# A nanobody against a CGGC domain, side chain by side chain

The target is a CGGC domain-containing protein from Eubacteriales.

Target sequence: MDAVAILSCRKAAETCGGVDCLGFFHRRERSFSGRGDREMRLAAFATCNGCECDPASDEAFQKKLDKLSGAGVEEVHVAACVTGEKRACPRKEAILTALSARGLRVCLLEERA

Starting nanobody, numbered sequentially along the chain: EVQLLESGGGEVQPGGSLRLSCAASGFTFSDYTMSWYRQAPGKQREWVSTILTDGSKLYAESVKGRFTISRDNAKNTLYLQMSSLRAEDTAVYYCAKLKYNYVVIGTTDDDYDYWGQGTLVTVKP

All structures and binding outcomes here are computed predictions rather than measurements.

## CDR2 and CDR3

The first step makes S56R in the binder's CDR2 loop, where Ser56 hydrogen-bonds to target Lys92 and rests against Glu93. Predicted binding is much weaker. The variant cannot be placed reliably on the target, so its contacts offer no explanation, and the starting design remains the running best.

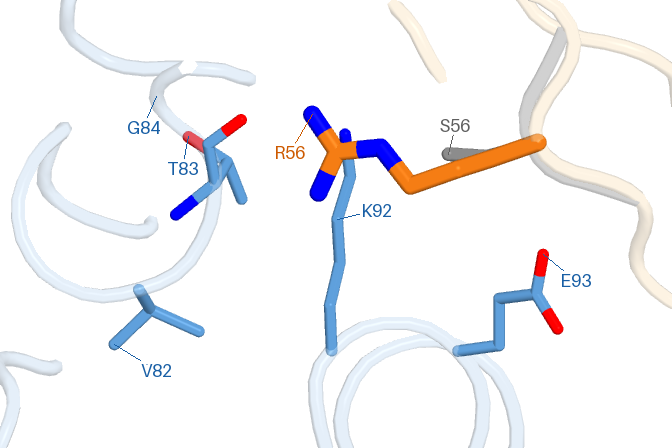
S56R overlaid on the earlier pose, with the old side chain gray, the new one orange and target residues, including Lys92 and Glu93, blue. Only one of the repeated predictions is pictured each time, with dashes for its possible hydrogen bonds; the text goes by what most predictions agree on, which may be fewer bonds.

In CDR3, V104T replaces a valine that pairs its backbone with target Val106 and nestles against Val106 and Leu108. Computed binding goes down. Threonine only grazes the target, and binder Tyr102 loses its backbone bond to target Leu108. A hydroxyl probably suits this greasy patch poorly, and valine stays.

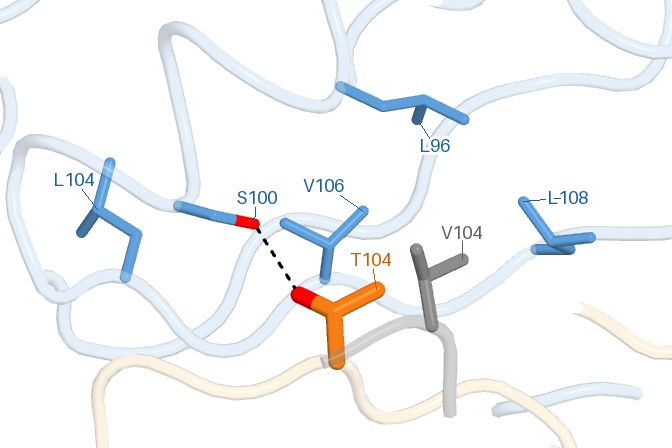
V104T beside target Leu96, Val106 and Leu108.

L98P changes a CDR3 leucine that has no lasting contact with the target. The variant is predicted to bind more tightly and becomes the running best. Proline makes no lasting contact either, but binder Trp47 now meets target Ser100, and binder Tyr102 hydrogen-bonds to the backbone of target Ser33. Proline restricts the backbone, so it may favor a loop shape that fits.

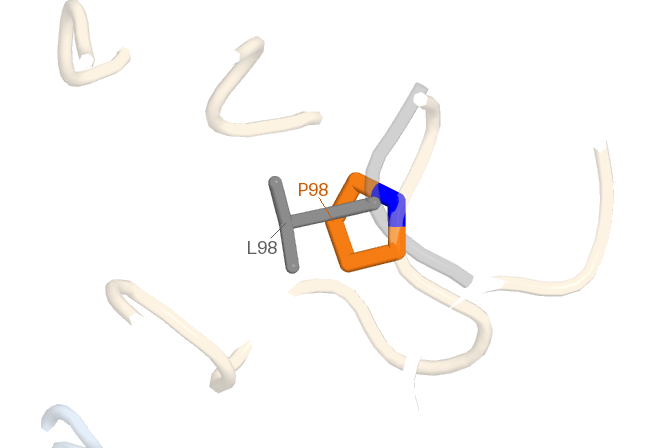
L98P, with no target residue near enough to draw.

The next step combines K57T, Y100K and I105P. Binder Lys57 makes a backbone hydrogen bond to target Glu93, while binder Tyr100 bonds to the backbone of target Gly34 and touches Ala113. Binder Ile105 lies against target Ser100 and Val106, pairing backbones with the latter.

Computed binding drops sharply, and the set is discarded. The bonds at positions 57 and 100 survive, but the new lysine sits near positively charged target Arg35. Proline, which has no backbone NH to donate, loses the pairing with Val106. Either could contribute to the loss.

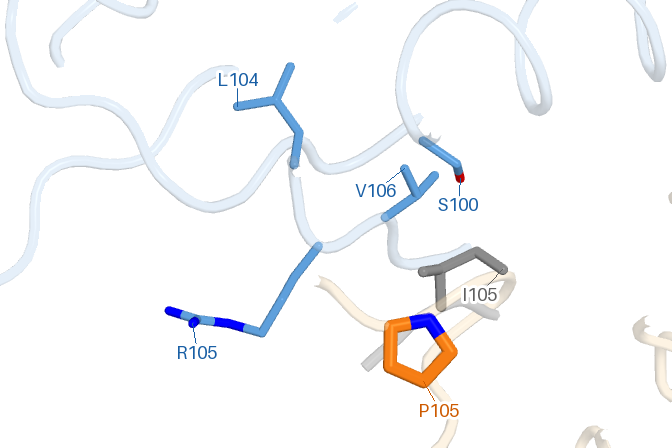
I105P near target Ser100, Leu104, Arg105 and Val106.

I105E alters that same isoleucine alone, at its contact with target Ser100 and Val106. The substitution is predicted to destabilize the complex greatly and is rejected. No dependable bound structure emerges, though a charge is plausibly costly where a hydrophobic side chain was tucked in.

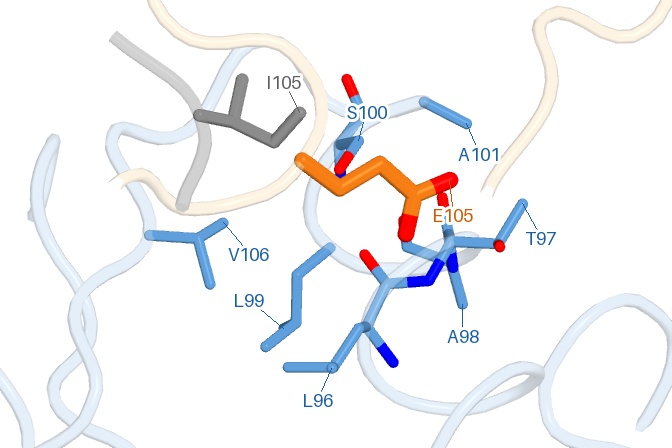
I105E overlaid on the earlier pose, near target Leu96, Ser100 and Val106.

L58N, Y102M and T107Q arrive together. Binder Leu58 touches target Glu93 and Leu96, and binder Thr107 touches target Leu104 and Arg105. Binder Tyr102 spreads across target Ser31, Cys107, Glu111 and Arg112, with hydrogen bonds to the backbones of Ser33 and Leu108. Predicted binding is far weaker, and none is kept. The bound arrangement is uncertain, and the loss cannot be assigned to one substitution.

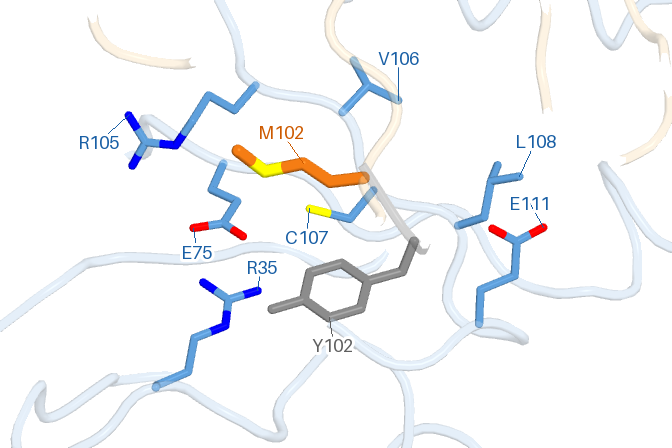
Y102M among target Arg35, Cys107, Leu108 and Glu111.

Within CDR2, the following step makes L52V, K57T and Y59N. The original leucine brushes target Lys92, Leu96 and Leu108, the lysine's backbone bonds to Glu93, and the tyrosine skims Thr97. Computed binding falls steeply, leaving the running best unchanged. The backbone bond persists, but valine reaches only Leu108 and binder Trp47 leaves target Ser100. New hydrogen bonds from CDR3 to target Arg35 and Arg105 apparently cannot compensate.

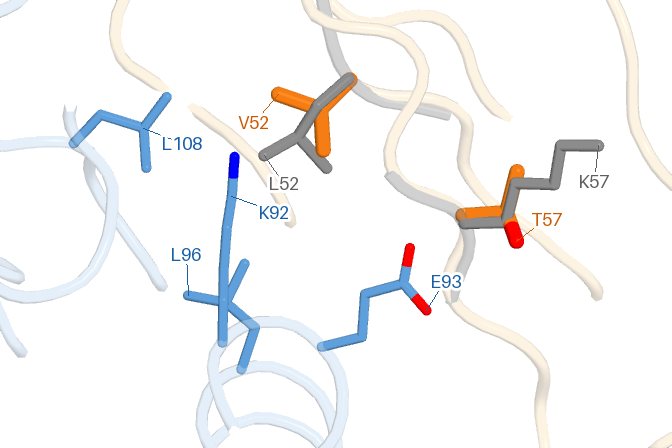
L52V and K57T beside target Lys92, Glu93, Leu96 and Leu108.

## Along the target strand from Arg105 to Leu108

T107N swaps the binder threonine that leans on target Leu104 and Arg105. Predicted binding is about the same, and threonine is retained. Asparagine keeps only a faint contact with Arg105, suggesting that this packing contributes little.

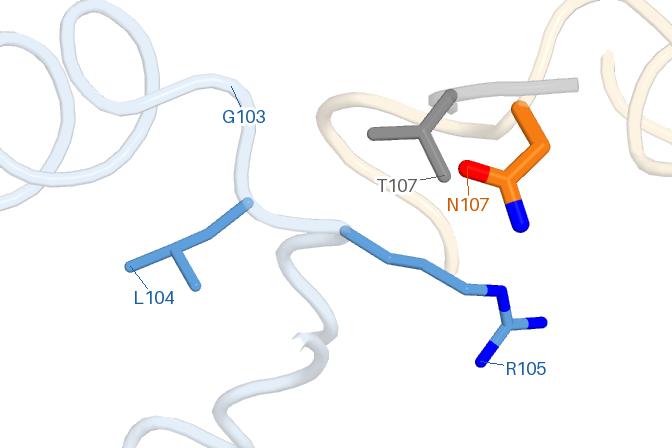
T107N next to target Gly103, Leu104 and Arg105.

D111Q removes the charge from binder Asp111, which lies against target Arg105 and forms a salt bridge with it. This variant is predicted to bind more weakly and is set aside. Glutamine still touches the arginine, but the bridge is gone, as is binder Thr107's contact with target Leu104. The charge pairing is probably what matters.

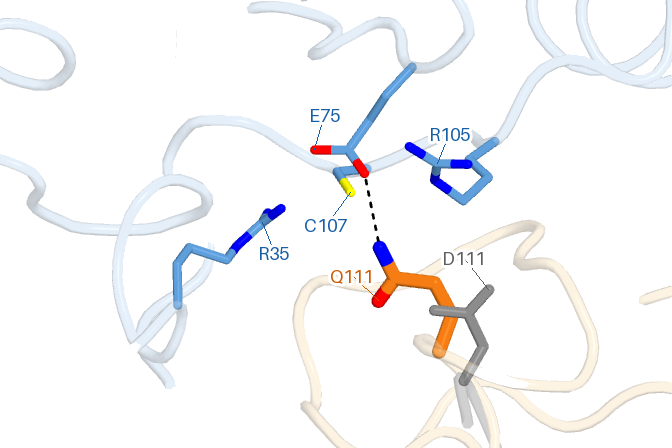
D111Q with target Arg35, Glu75, Arg105 and Cys107.

Another step joins K57T, I105P and D111P, at residues that respectively bond to target Glu93, pair with Val106 and bridge to Arg105. Computed binding goes down a long way, and all three are dropped. There is no trustworthy structure to inspect, but the prolines would be expected to disrupt both the backbone pairing and the salt bridge.

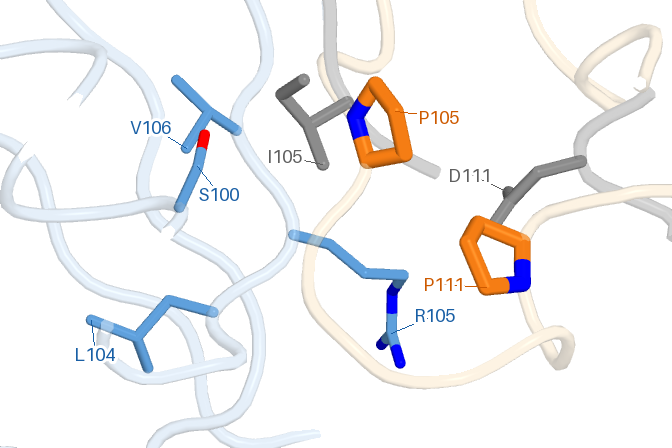
I105P and D111P with target Ser100, Leu104, Arg105 and Val106.

Y102N shrinks the binder tyrosine that spans target Ser31, Cys107, Glu111 and Arg112. Predicted binding is weaker, so tyrosine stays. Asparagine preserves the backbone bond to target Leu108 and the contacts with Ser31 and Glu111, but loses Ser33, Cys107 and Arg112. It seems to give up the ring's reach without enough in return.

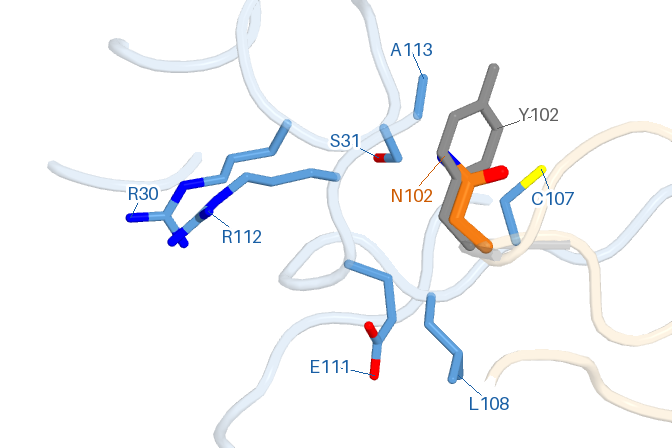
Y102N among target Ser31, Cys107, Leu108 and Glu111.

## Target Leu96 and the C-terminal tail

L52N puts an amide in place of the CDR2 leucine that lightly touches target Lys92, Leu96 and Leu108. The design is predicted to bind much more weakly, and leucine is kept. Asparagine brushes only Leu96, and binder Trp47 loses target Ser100, although binder Tyr102 gains target Arg35. Such light contacts hardly explain so large an effect; the leucine may also support the loop's shape.

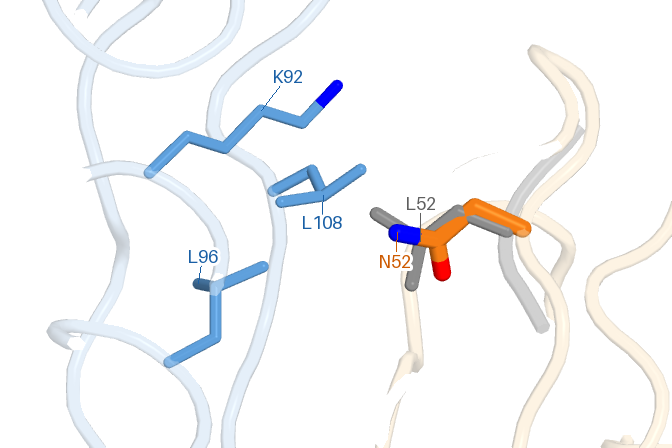
L52N near target Lys92, Leu96 and Leu108.

Y100S trims the binder tyrosine that reaches the backbone of target Gly34 and the terminal Ala113. Computed binding is essentially unchanged, and the running best stands. Serine makes no persistent contact, and binder Trp47 and Tyr102 lose some of theirs. Meanwhile, binder Thr33 and Thr53 form hydrogen bonds with target Ala113, which may balance those losses.

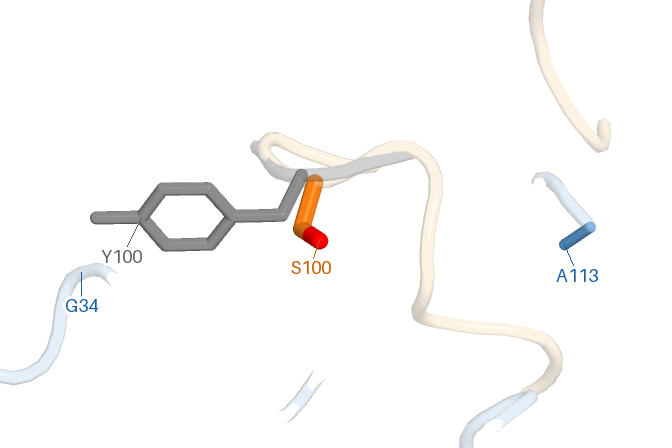
Y100S beside target Gly34 and Ala113.

Next come L58Q, N101W and I105Q. In that order, the old residues touch target Glu93 and Leu96, bond to the backbone of Arg112, and lie against Ser100 and Val106. Together the substitutions are predicted to destabilize the complex severely, and they are discarded. No reliable placement is found. Making two hydrophobic contacts polar could be responsible, as could the bulky tryptophan.

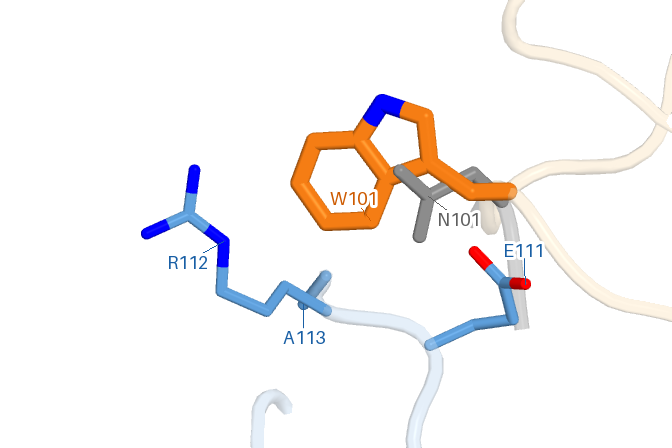
N101W overlaid on the earlier pose, near target Glu111, Arg112 and Ala113.

## The charged surfaces facing CDR2 and CDR3

S56R is now made in the design carrying L98P, where serine still bonds to target Lys92 and touches Glu93. Computed binding goes up, giving a new running best. Arginine forms salt bridges with target Glu110 and Glu111, while CDR2 lets go of Lys92 and Glu93. In the binder framework, Trp47 gains target Leu96 and Glu61 gains target Ala94.

The acidic tail is a natural partner for arginine and likely explains the gain, though binder Asp54 now sits near the like charge of target Glu111. Only L98P separates this variant from the one in the first step, so the arginine's value appears to depend on that proline in another loop.

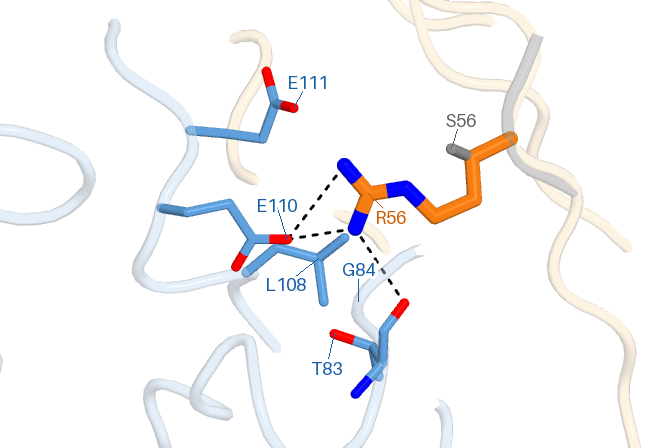
S56R, with the old binder overlaid on the new pose, near target Thr83, Glu110 and Glu111.

D54N, Y102D and Y112F follow as a group. Binder Asp54 is next to target Glu111, and binder Tyr112 has no regular partner on the target. Binder Tyr102 covers a patch including target Ser31, Arg35 and Cys107, with hydrogen bonds to Arg35 and the Leu108 backbone.

Predicted binding is stronger, and all three carry forward. Binder Asn54 hydrogen-bonds to target Glu111. Binder Asp102 gives up most of the ring's contacts and the backbone bond but forms a salt bridge with target Arg35, despite acidic Glu75 nearby. Binder Phe112 stays out of contact. Better charge matching is a plausible reason, although no substitution is tested alone.

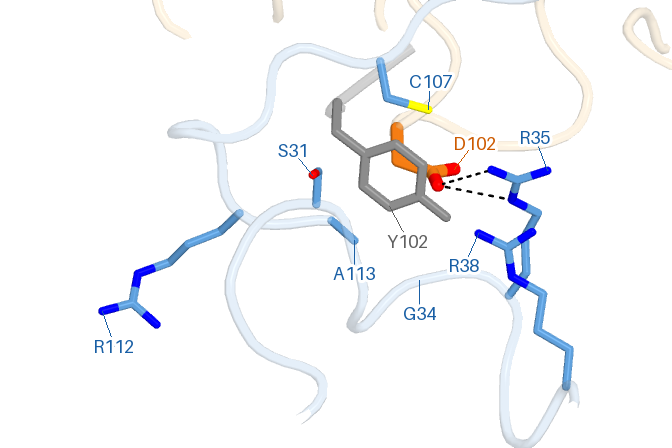
Y102D near target Arg35, Arg38 and Ala113.

N54D, R56S and D102Y restore three starting residues. Beforehand, binder Asn54 bonds to target Glu111, binder Arg56 bridges target Glu85, Glu110 and Glu111, and binder Asp102 pairs with target Arg35. Computed binding goes down sharply, and the reversions are rejected. The binder shifts, returning CDR2 to target Lys92 and Glu93, and the tyrosine regains its broad contacts. These seem a poor exchange for the lost network of charges.

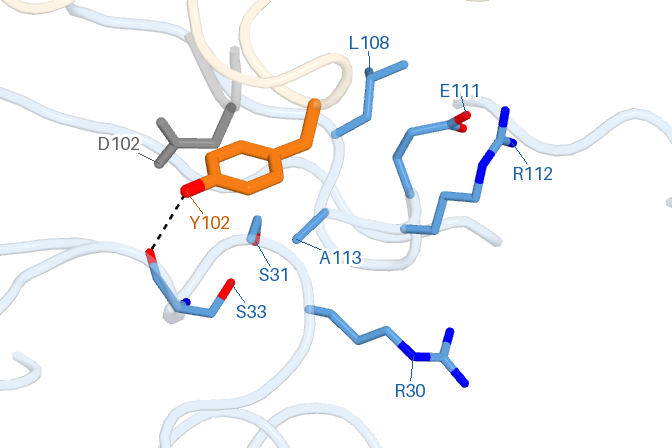
D102Y among target Arg30, Ser31, Ser33, Leu108 and Glu111.

## The whole interface

The best design overall carries D54N, S56R, L98P, Y102D and Y112F. It is predicted to bind far more tightly than the starting nanobody, with a confidently modelled interface.

Final sequence: EVQLLESGGGEVQPGGSLRLSCAASGFTFSDYTMSWYRQAPGKQREWVSTILTNGRKLYAESVKGRFTISRDNAKNTLYLQMSSLRAEDTAVYYCAKPKYNDVVIGTTDDDFDYWGQGTLVTVKP

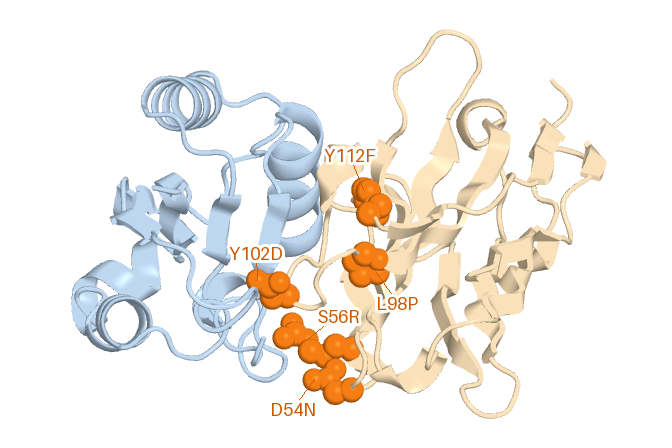
The final complex, with the target pale blue, the binder pale orange and side chains that differ from the start as orange spheres.

The predictions favor a binder that lays CDR3 along the target strand, with hydrophobic Val104 and Ile105 pairing backbones with target Val106. An acid at binder position 111 suits target Arg105. Leucine is favored at binder position 52 and perhaps at 58, which changes only alongside other positions. Binder positions 100 and 107 are more forgiving, accepting serine and asparagine respectively.

Around that core, the predictions favor complementary side chains: binder Arg56 among target Glu85, Glu110 and Glu111, a neutral amide at binder position 54, and binder Asp102 facing target Arg35. The last two are supported only as part of a group, and the arginine helps only with binder Pro98 present. The changes to avoid, on these predictions, are polar replacements at binder positions 52, 104 and 105, loss of the charge at 111, and probably proline where the backbones pair.